# Mutating a minibinder against adenylate kinase

The target was adenylate kinase from the Parcubacteria group.

Target sequence: MKASKPRLLIFGPQGSGKGTQAQLISKSLHIPHISMGAILRKIQNDDSRLAKDITHYLDRGELVPDELTNKLIAVRLEKPDCKAGFILDGYPRNKNQAEFLSKTSQITILLVINLSDEEGVKRLSDRLMCDNGHSYHLHFAPPQKNGFCDVDGLPLFRRSDETAQAIKQRLSIYHQETEPLIDYYRRQPAVQIIDIDGNPPIPQVYQEIEKKLVIHDKAS

Starting binder: MKLTEKQLRSIIIDVLTGGADDEEVLDRLYRAVDKNPGAREQLLAFARKLSPEAEEFIEFVLDFKDQ

Every structure and binding outcome here came from prediction, not measurement.

## The central loop and neighboring helices

The first design combined Gly18→Ser, Leu26→Phe and Phe57→Met. Binder loop residue Gly18 had grazed the target, Leu26 in helix 2 had rested on target Thr20, Gln23 and Leu24, and Phe57 in helix 4 on target Ile202 and Pro203. The predicted effect on affinity was detrimental. Ser18 added a backbone hydrogen bond to target Thr20, but Phe26 lost the one to target Gln23, perhaps because its ring displaced the helix.

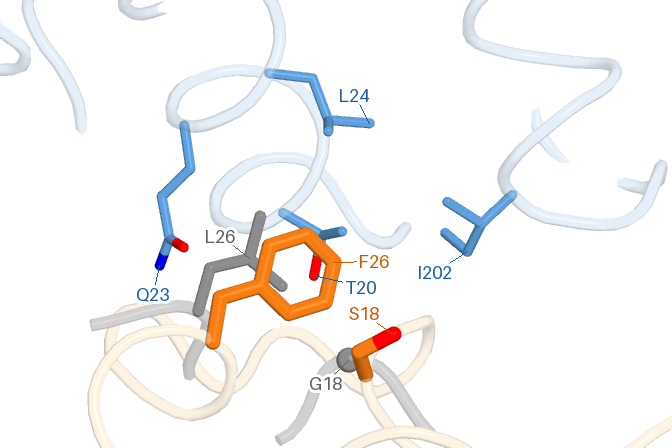
Leu26→Phe and Gly18→Ser (old side chains gray, new orange) beside target Thr20, Gln23, Leu24 and Ile202 (blue). Throughout, dashed lines are the polar contacts of just the one model drawn; the description keeps to bonds found in a majority of the models.

Glu24→Ser, Leu26→Tyr and Phe64→Leu changed the same leucine, a loop glutamate paired with target Arg41, and a helix 4 ring lying against target Leu24, Lys27 and Tyr206. This variant was predicted to bind far less strongly than the starting binder. It could not be placed reliably. Lost charge or crowding at position 26 may have contributed.

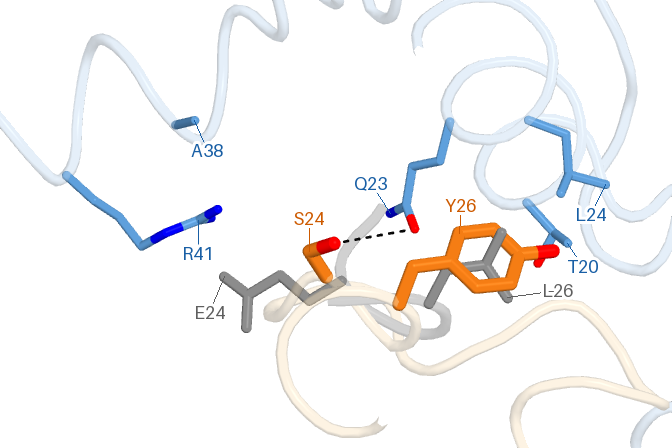
Leu26→Tyr and Glu24→Ser with target Thr20, Gln23, Leu24 and Arg41.

## Helix 1 and the target strand

Arg9→Tyr came with Asp27→His. In binder helix 1, Arg9 had lain along target Ser135 and Tyr136, hydrogen-bonding to the serine's backbone, while Asp27 in helix 2 had bonded to target Gln23. Computed affinity decreased sharply. No dependable structure emerged to separate the two effects.

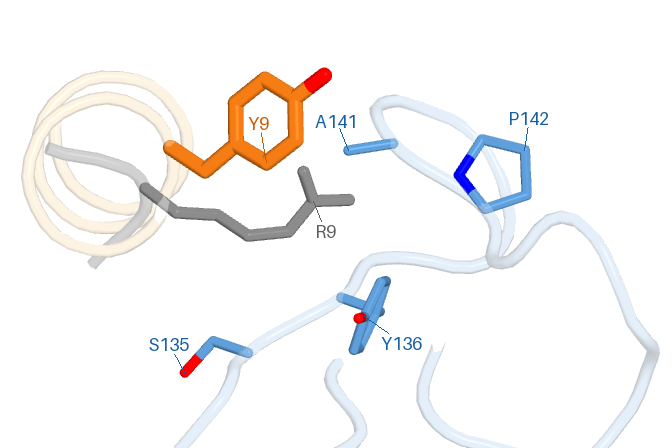
Arg9→Tyr near target Ser135, Tyr136 and Ala141.

Arg9→Ser was paired with Asp22→Asn, at a loop residue that had only brushed target Gly19 and Gln23. The predicted strength of binding shrank. Ser9 kept the hydrogen bond to target Ser135 but no longer reached target Tyr136, and binder Lys6 and Ile13 each lost a contact. A long side chain may have helped seat helix 1.

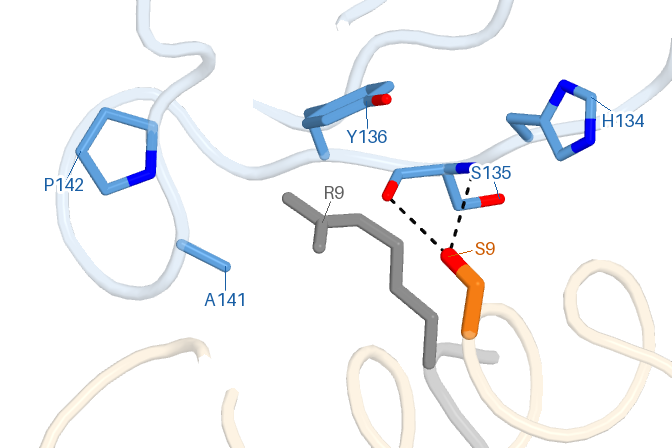
Arg9→Ser near target His134, Ser135 and Tyr136.

Arg9→Met and Ile13→Met altered adjacent turns of helix 1, where Ile13 had covered target Ser135, Tyr136 and Ala141. The variant was expected to fall far short of the working design, still the starting binder. Its binding position was uncertain. Flexible, neutral methionines may have been poor substitutes for a positive charge and a branched side chain.

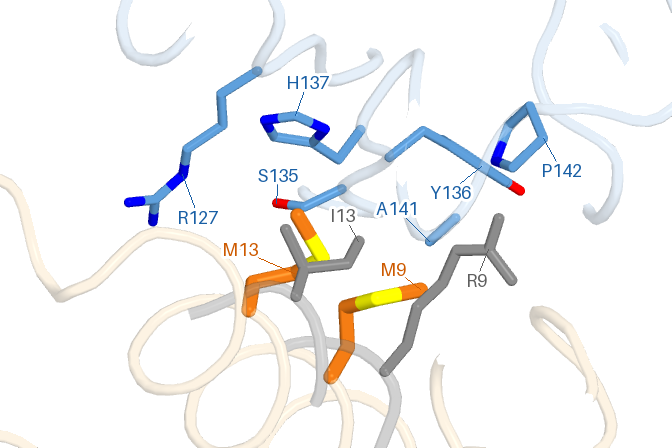
Ile13→Met and Arg9→Met with target Ser135, Tyr136 and Ala141.

## The acidic loop and helix 4

Asp22→Ser and Phe64→Ser removed a loop charge and the ring against target Leu24, Lys27 and Tyr206. The modelled effect on affinity was strongly detrimental. The complex was too uncertain to interpret, though a small polar serine would plausibly leave that hydrophobic patch uncovered.

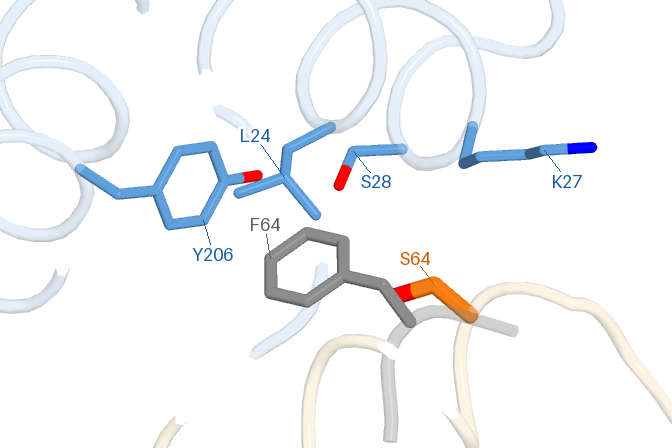
Phe64→Ser with target Leu24, Lys27 and Tyr206.

Next came Thr17→Ile and Glu23→Asp. Thr17 in helix 1 had hydrogen-bonded to target Arg127 and touched target His137, while loop residue Glu23 had met target Gln23, Ser35 and Arg41. The variant was predicted to bind more strongly and became the working design. Ile17 gave up the hydrogen bond but reached target Phe140. Asp23 kept the salt bridge to target Arg41 and added hydrogen bonds to target Ser35 and the Ala38 backbone. Either the added nonpolar contact or the shorter acid's fit could have explained the gain.

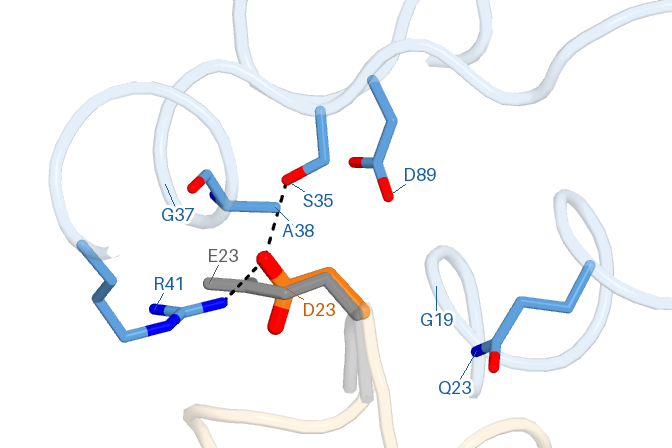
Glu23→Asp among target Gln23, Ser35, Ala38 and Arg41.

Ala20→Pro, Tyr30→Trp and Phe64→Leu followed. Loop residue Ala20 had made little contact, Tyr30 in helix 2 had leaned on target Lys27, and Phe64 on target Leu24, Lys27 and Tyr206. Predicted affinity increased, and all three mutations were carried forward. Trp30 stayed on target Lys27, Leu64 let go of target Tyr206, and binder Arg9 gained a salt bridge to target Asp150. Proline may have stiffened the loop, but no mutation could be credited alone.

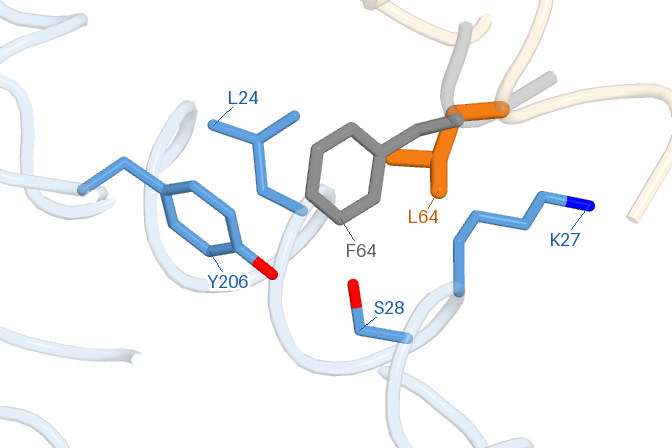
Phe64→Leu with target Leu24, Lys27 and Tyr206.

Val15→Ile and Phe46→Val changed a helix 1 residue that had skimmed target Thr20 and Ile202, and a helix 3 residue without lasting target contact. Computed binding strength shrank. Neither position gained contacts, and binder Glu5 and Arg9 slipped off target His134. Losing the large ring might have disturbed the binder's own core.

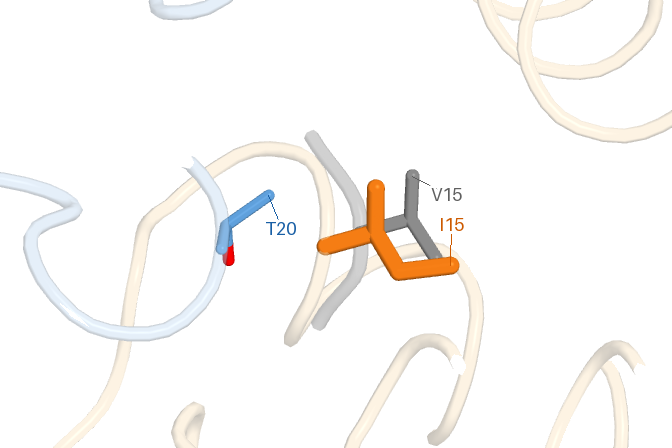
Val15→Ile beside target Thr20.

Glu24→Lys, Val25→Ala and Asp27→Glu spanned the entry to helix 2. Glu24 had paired with target Arg41, Val25 had rested on target Thr20, and the Asp27 backbone had bonded to target Gln23. The variant was expected to fall well short of the working design. Glu27 kept its bond, but Ala25 made only faint contact and Lys24 put a positive charge beside target Arg41, which also lost its bridge to binder Asp21. Repulsion was a likely contributor.

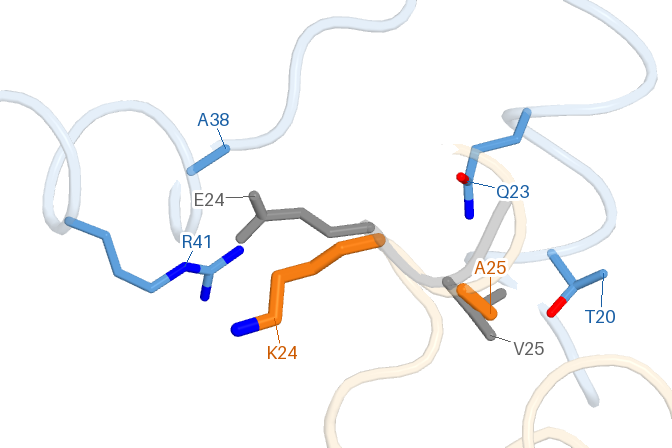
Glu24→Lys and Val25→Ala with target Thr20, Gln23, Ala38 and Arg41.

## The helical faces around the loop

Arg9→Lys and Val25→Ile replaced an arginine touching target His134, Ser135, Tyr136 and Asp150, and a valine touching target Thr20 and Gln23. No appreciable effect on affinity was expected, and the working design stayed. Lys9 moved to target Ala141 and Ile25 made little contact. Binder Lys6 took over target Tyr136 and Asp150, which may have compensated.

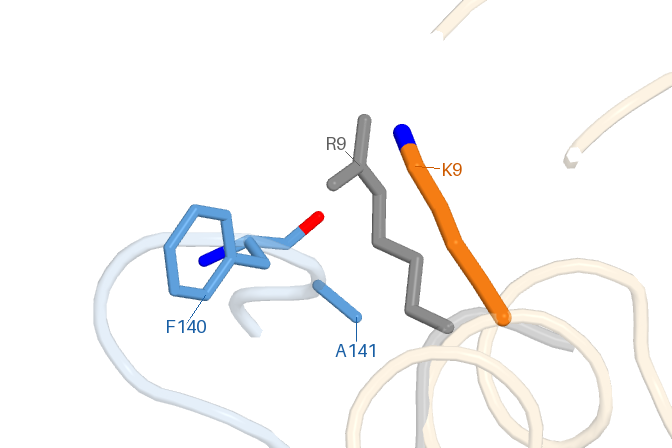
Arg9→Lys near target Phe140 and Ala141, with the old binder laid onto the new pose.

Val15→His, Ile17→Trp and Phe57→Met were made together. Val15 had been peripheral, Ile17 had sat against target His137 and Phe140, and Phe57 against target Leu24, Ile202 and Pro203. The variant was modelled to bind much less strongly. His15 found no stable partner, Trp17 lost target His137, and Met57 lost target Leu24. Contacts in the adjoining binder loop also disappeared, suggesting that tryptophan may have been too bulky.

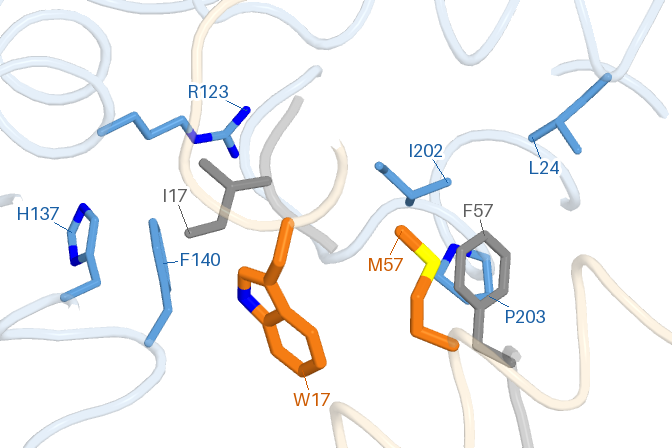
Phe57→Met and Ile17→Trp with target Leu24, His137, Phe140 and Ile202.

Asp23→Glu and Phe60→Leu lengthened the acid held by target Gln23, Ser35, Ala38 and Arg41, and removed a helix 4 ring touching target Tyr206. Predicted affinity decreased steeply. Leu60 kept that contact, but Glu23 lost the bonds to target Gln23 and Ala38 and approached the negative charge of target Asp89. This supported a preference for the shorter acid, although it was never tested alone.

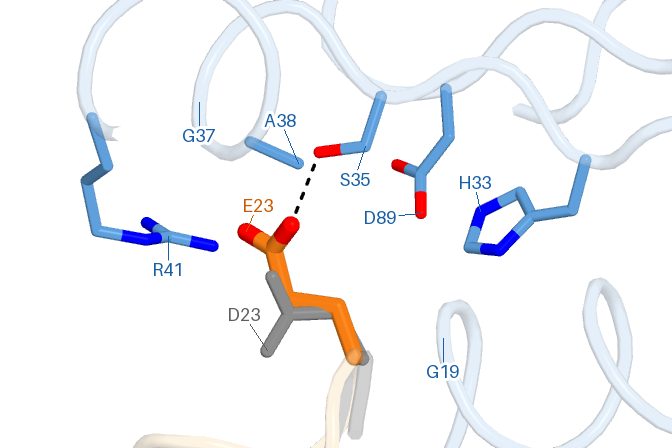
Asp23→Glu among target Ser35, Ala38, Arg41 and Asp89.

Asp22→Ala, Asp27→Gly and Leu64→His came next. Asp22 had hydrogen-bonded to target Gly19, Thr20 and Gln23, Asp27 to target Gln23, and Leu64 had covered target Leu24 and Lys27. Modelled binding strength shrank greatly. Ala22 lost its bonds, Gly27 kept its backbone bond, and His64 added bonds to target Leu24 and Ser28. Those gains may have been outweighed by a looser loop or by glycine destabilizing helix 2.

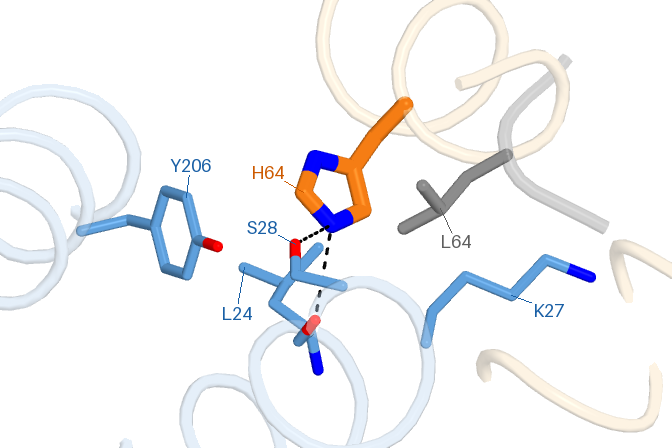
Leu64→His with target Leu24, Lys27, Ser28 and Tyr206.

Phe57→Ser and Leu64→Met both lay in helix 4, where the old residues together had covered target Leu24, Lys27, Ile202 and Pro203. The variant was expected to surpass the working design, and replaced it. Ser57 touched only target Ile202, and Met64 only target Leu24, so local contacts did not explain the gain. Binder Lys6 regained target Asn132 and His134, and binder Leu16 regained target Phe140, possibly reflecting a better seating of helix 1.

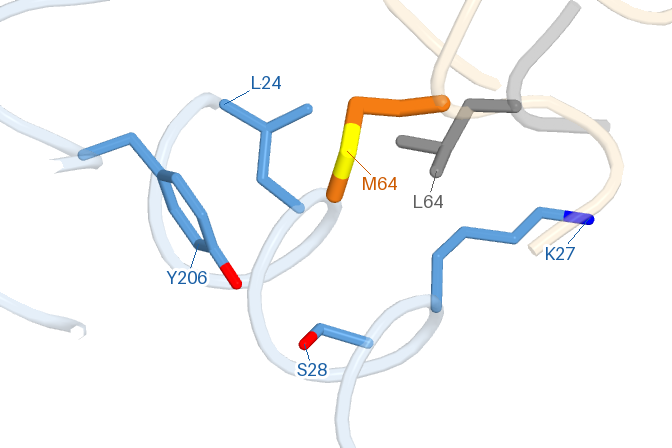
Leu64→Met with target Leu24, Lys27 and Tyr206.

Arg9→Phe, Leu26→Met and Phe60→Ala involved three helices. Arg9 had met target Ser135, Tyr136 and Ala141; Leu26, target Thr20, Gln23 and Leu24; and Phe60, target Leu24, Pro203 and Tyr206. The predicted effect on affinity was severely detrimental. No trustworthy arrangement was found, perhaps because several anchors changed at once.

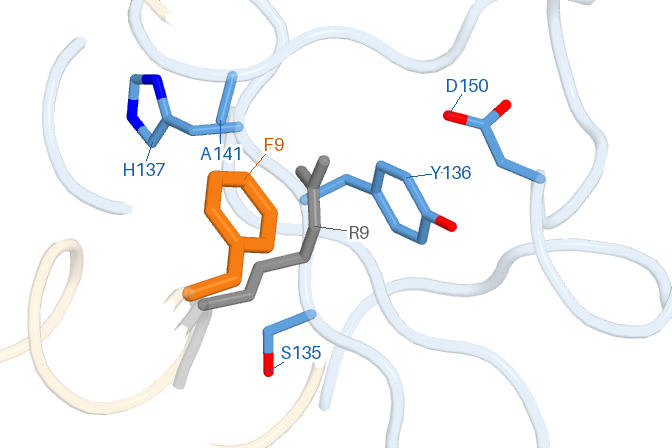
Arg9→Phe near target Ser135, Tyr136 and Ala141, with the variant laid onto the earlier design's pose.

Arg9→Asn and Leu16→Ala shortened that same arginine and the helix 1 leucine resting on target Phe140. The variant was predicted to bind far less strongly than the working design. Asn9 held only target Ser135, and Ala16 had no lasting contact. Both were probably too short to cover this aromatic surface.

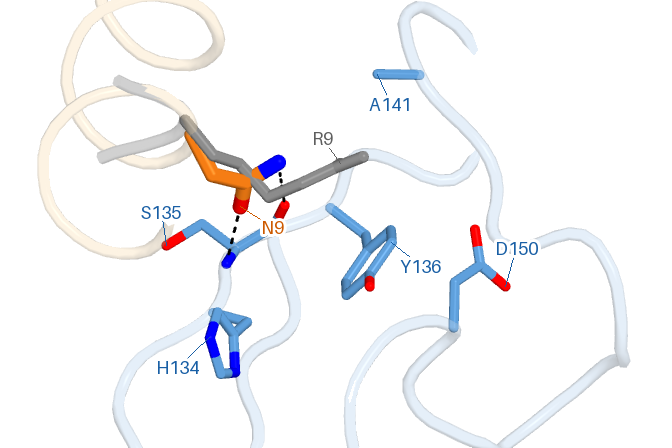
Arg9→Asn near target Ser135, Tyr136 and Ala141.

## The whole interface

The best design carried Thr17→Ile, Ala20→Pro, Glu23→Asp, Tyr30→Trp, Phe57→Ser and Phe64→Met. It was predicted to bind far better than the start, with a confidently modelled interface.

Final binder: MKLTEKQLRSIIIDVLIGGPDDDEVLDRLWRAVDKNPGAREQLLAFARKLSPEAEESIEFVLDMKDQ

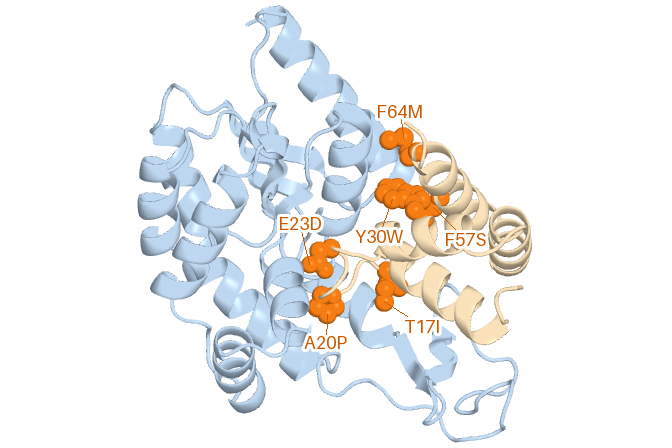
The final complex, with the target pale blue, the binder pale orange and the mutated side chains as orange spheres.

The predictions favored an acidic binder loop at positions 21 to 24, facing target Gly19, Gln23, Ser35 and Arg41, with aspartate at 23. In helix 1 they favored a long, positive side chain at 9, and aliphatic Ile13, Leu16 and Ile17 against the target stretch from Ser135 to Ala141. Binder Asp14, never varied, paired with target Arg127. Around target Leu24, Lys27 and Tyr206, they favored leucine at 26, aromatic rings at 30 and 60, and a nonpolar residue at 64, while position 57 needed no ring.

Designs were predicted to fare worse with lysine or serine at 24, a neutral residue at 9 or 22, tryptophan at 17, an aromatic at 26, smaller residues at 16, 46 or 60, or a polar one at 64. Because mutations always came in groups, each preference remained an inference.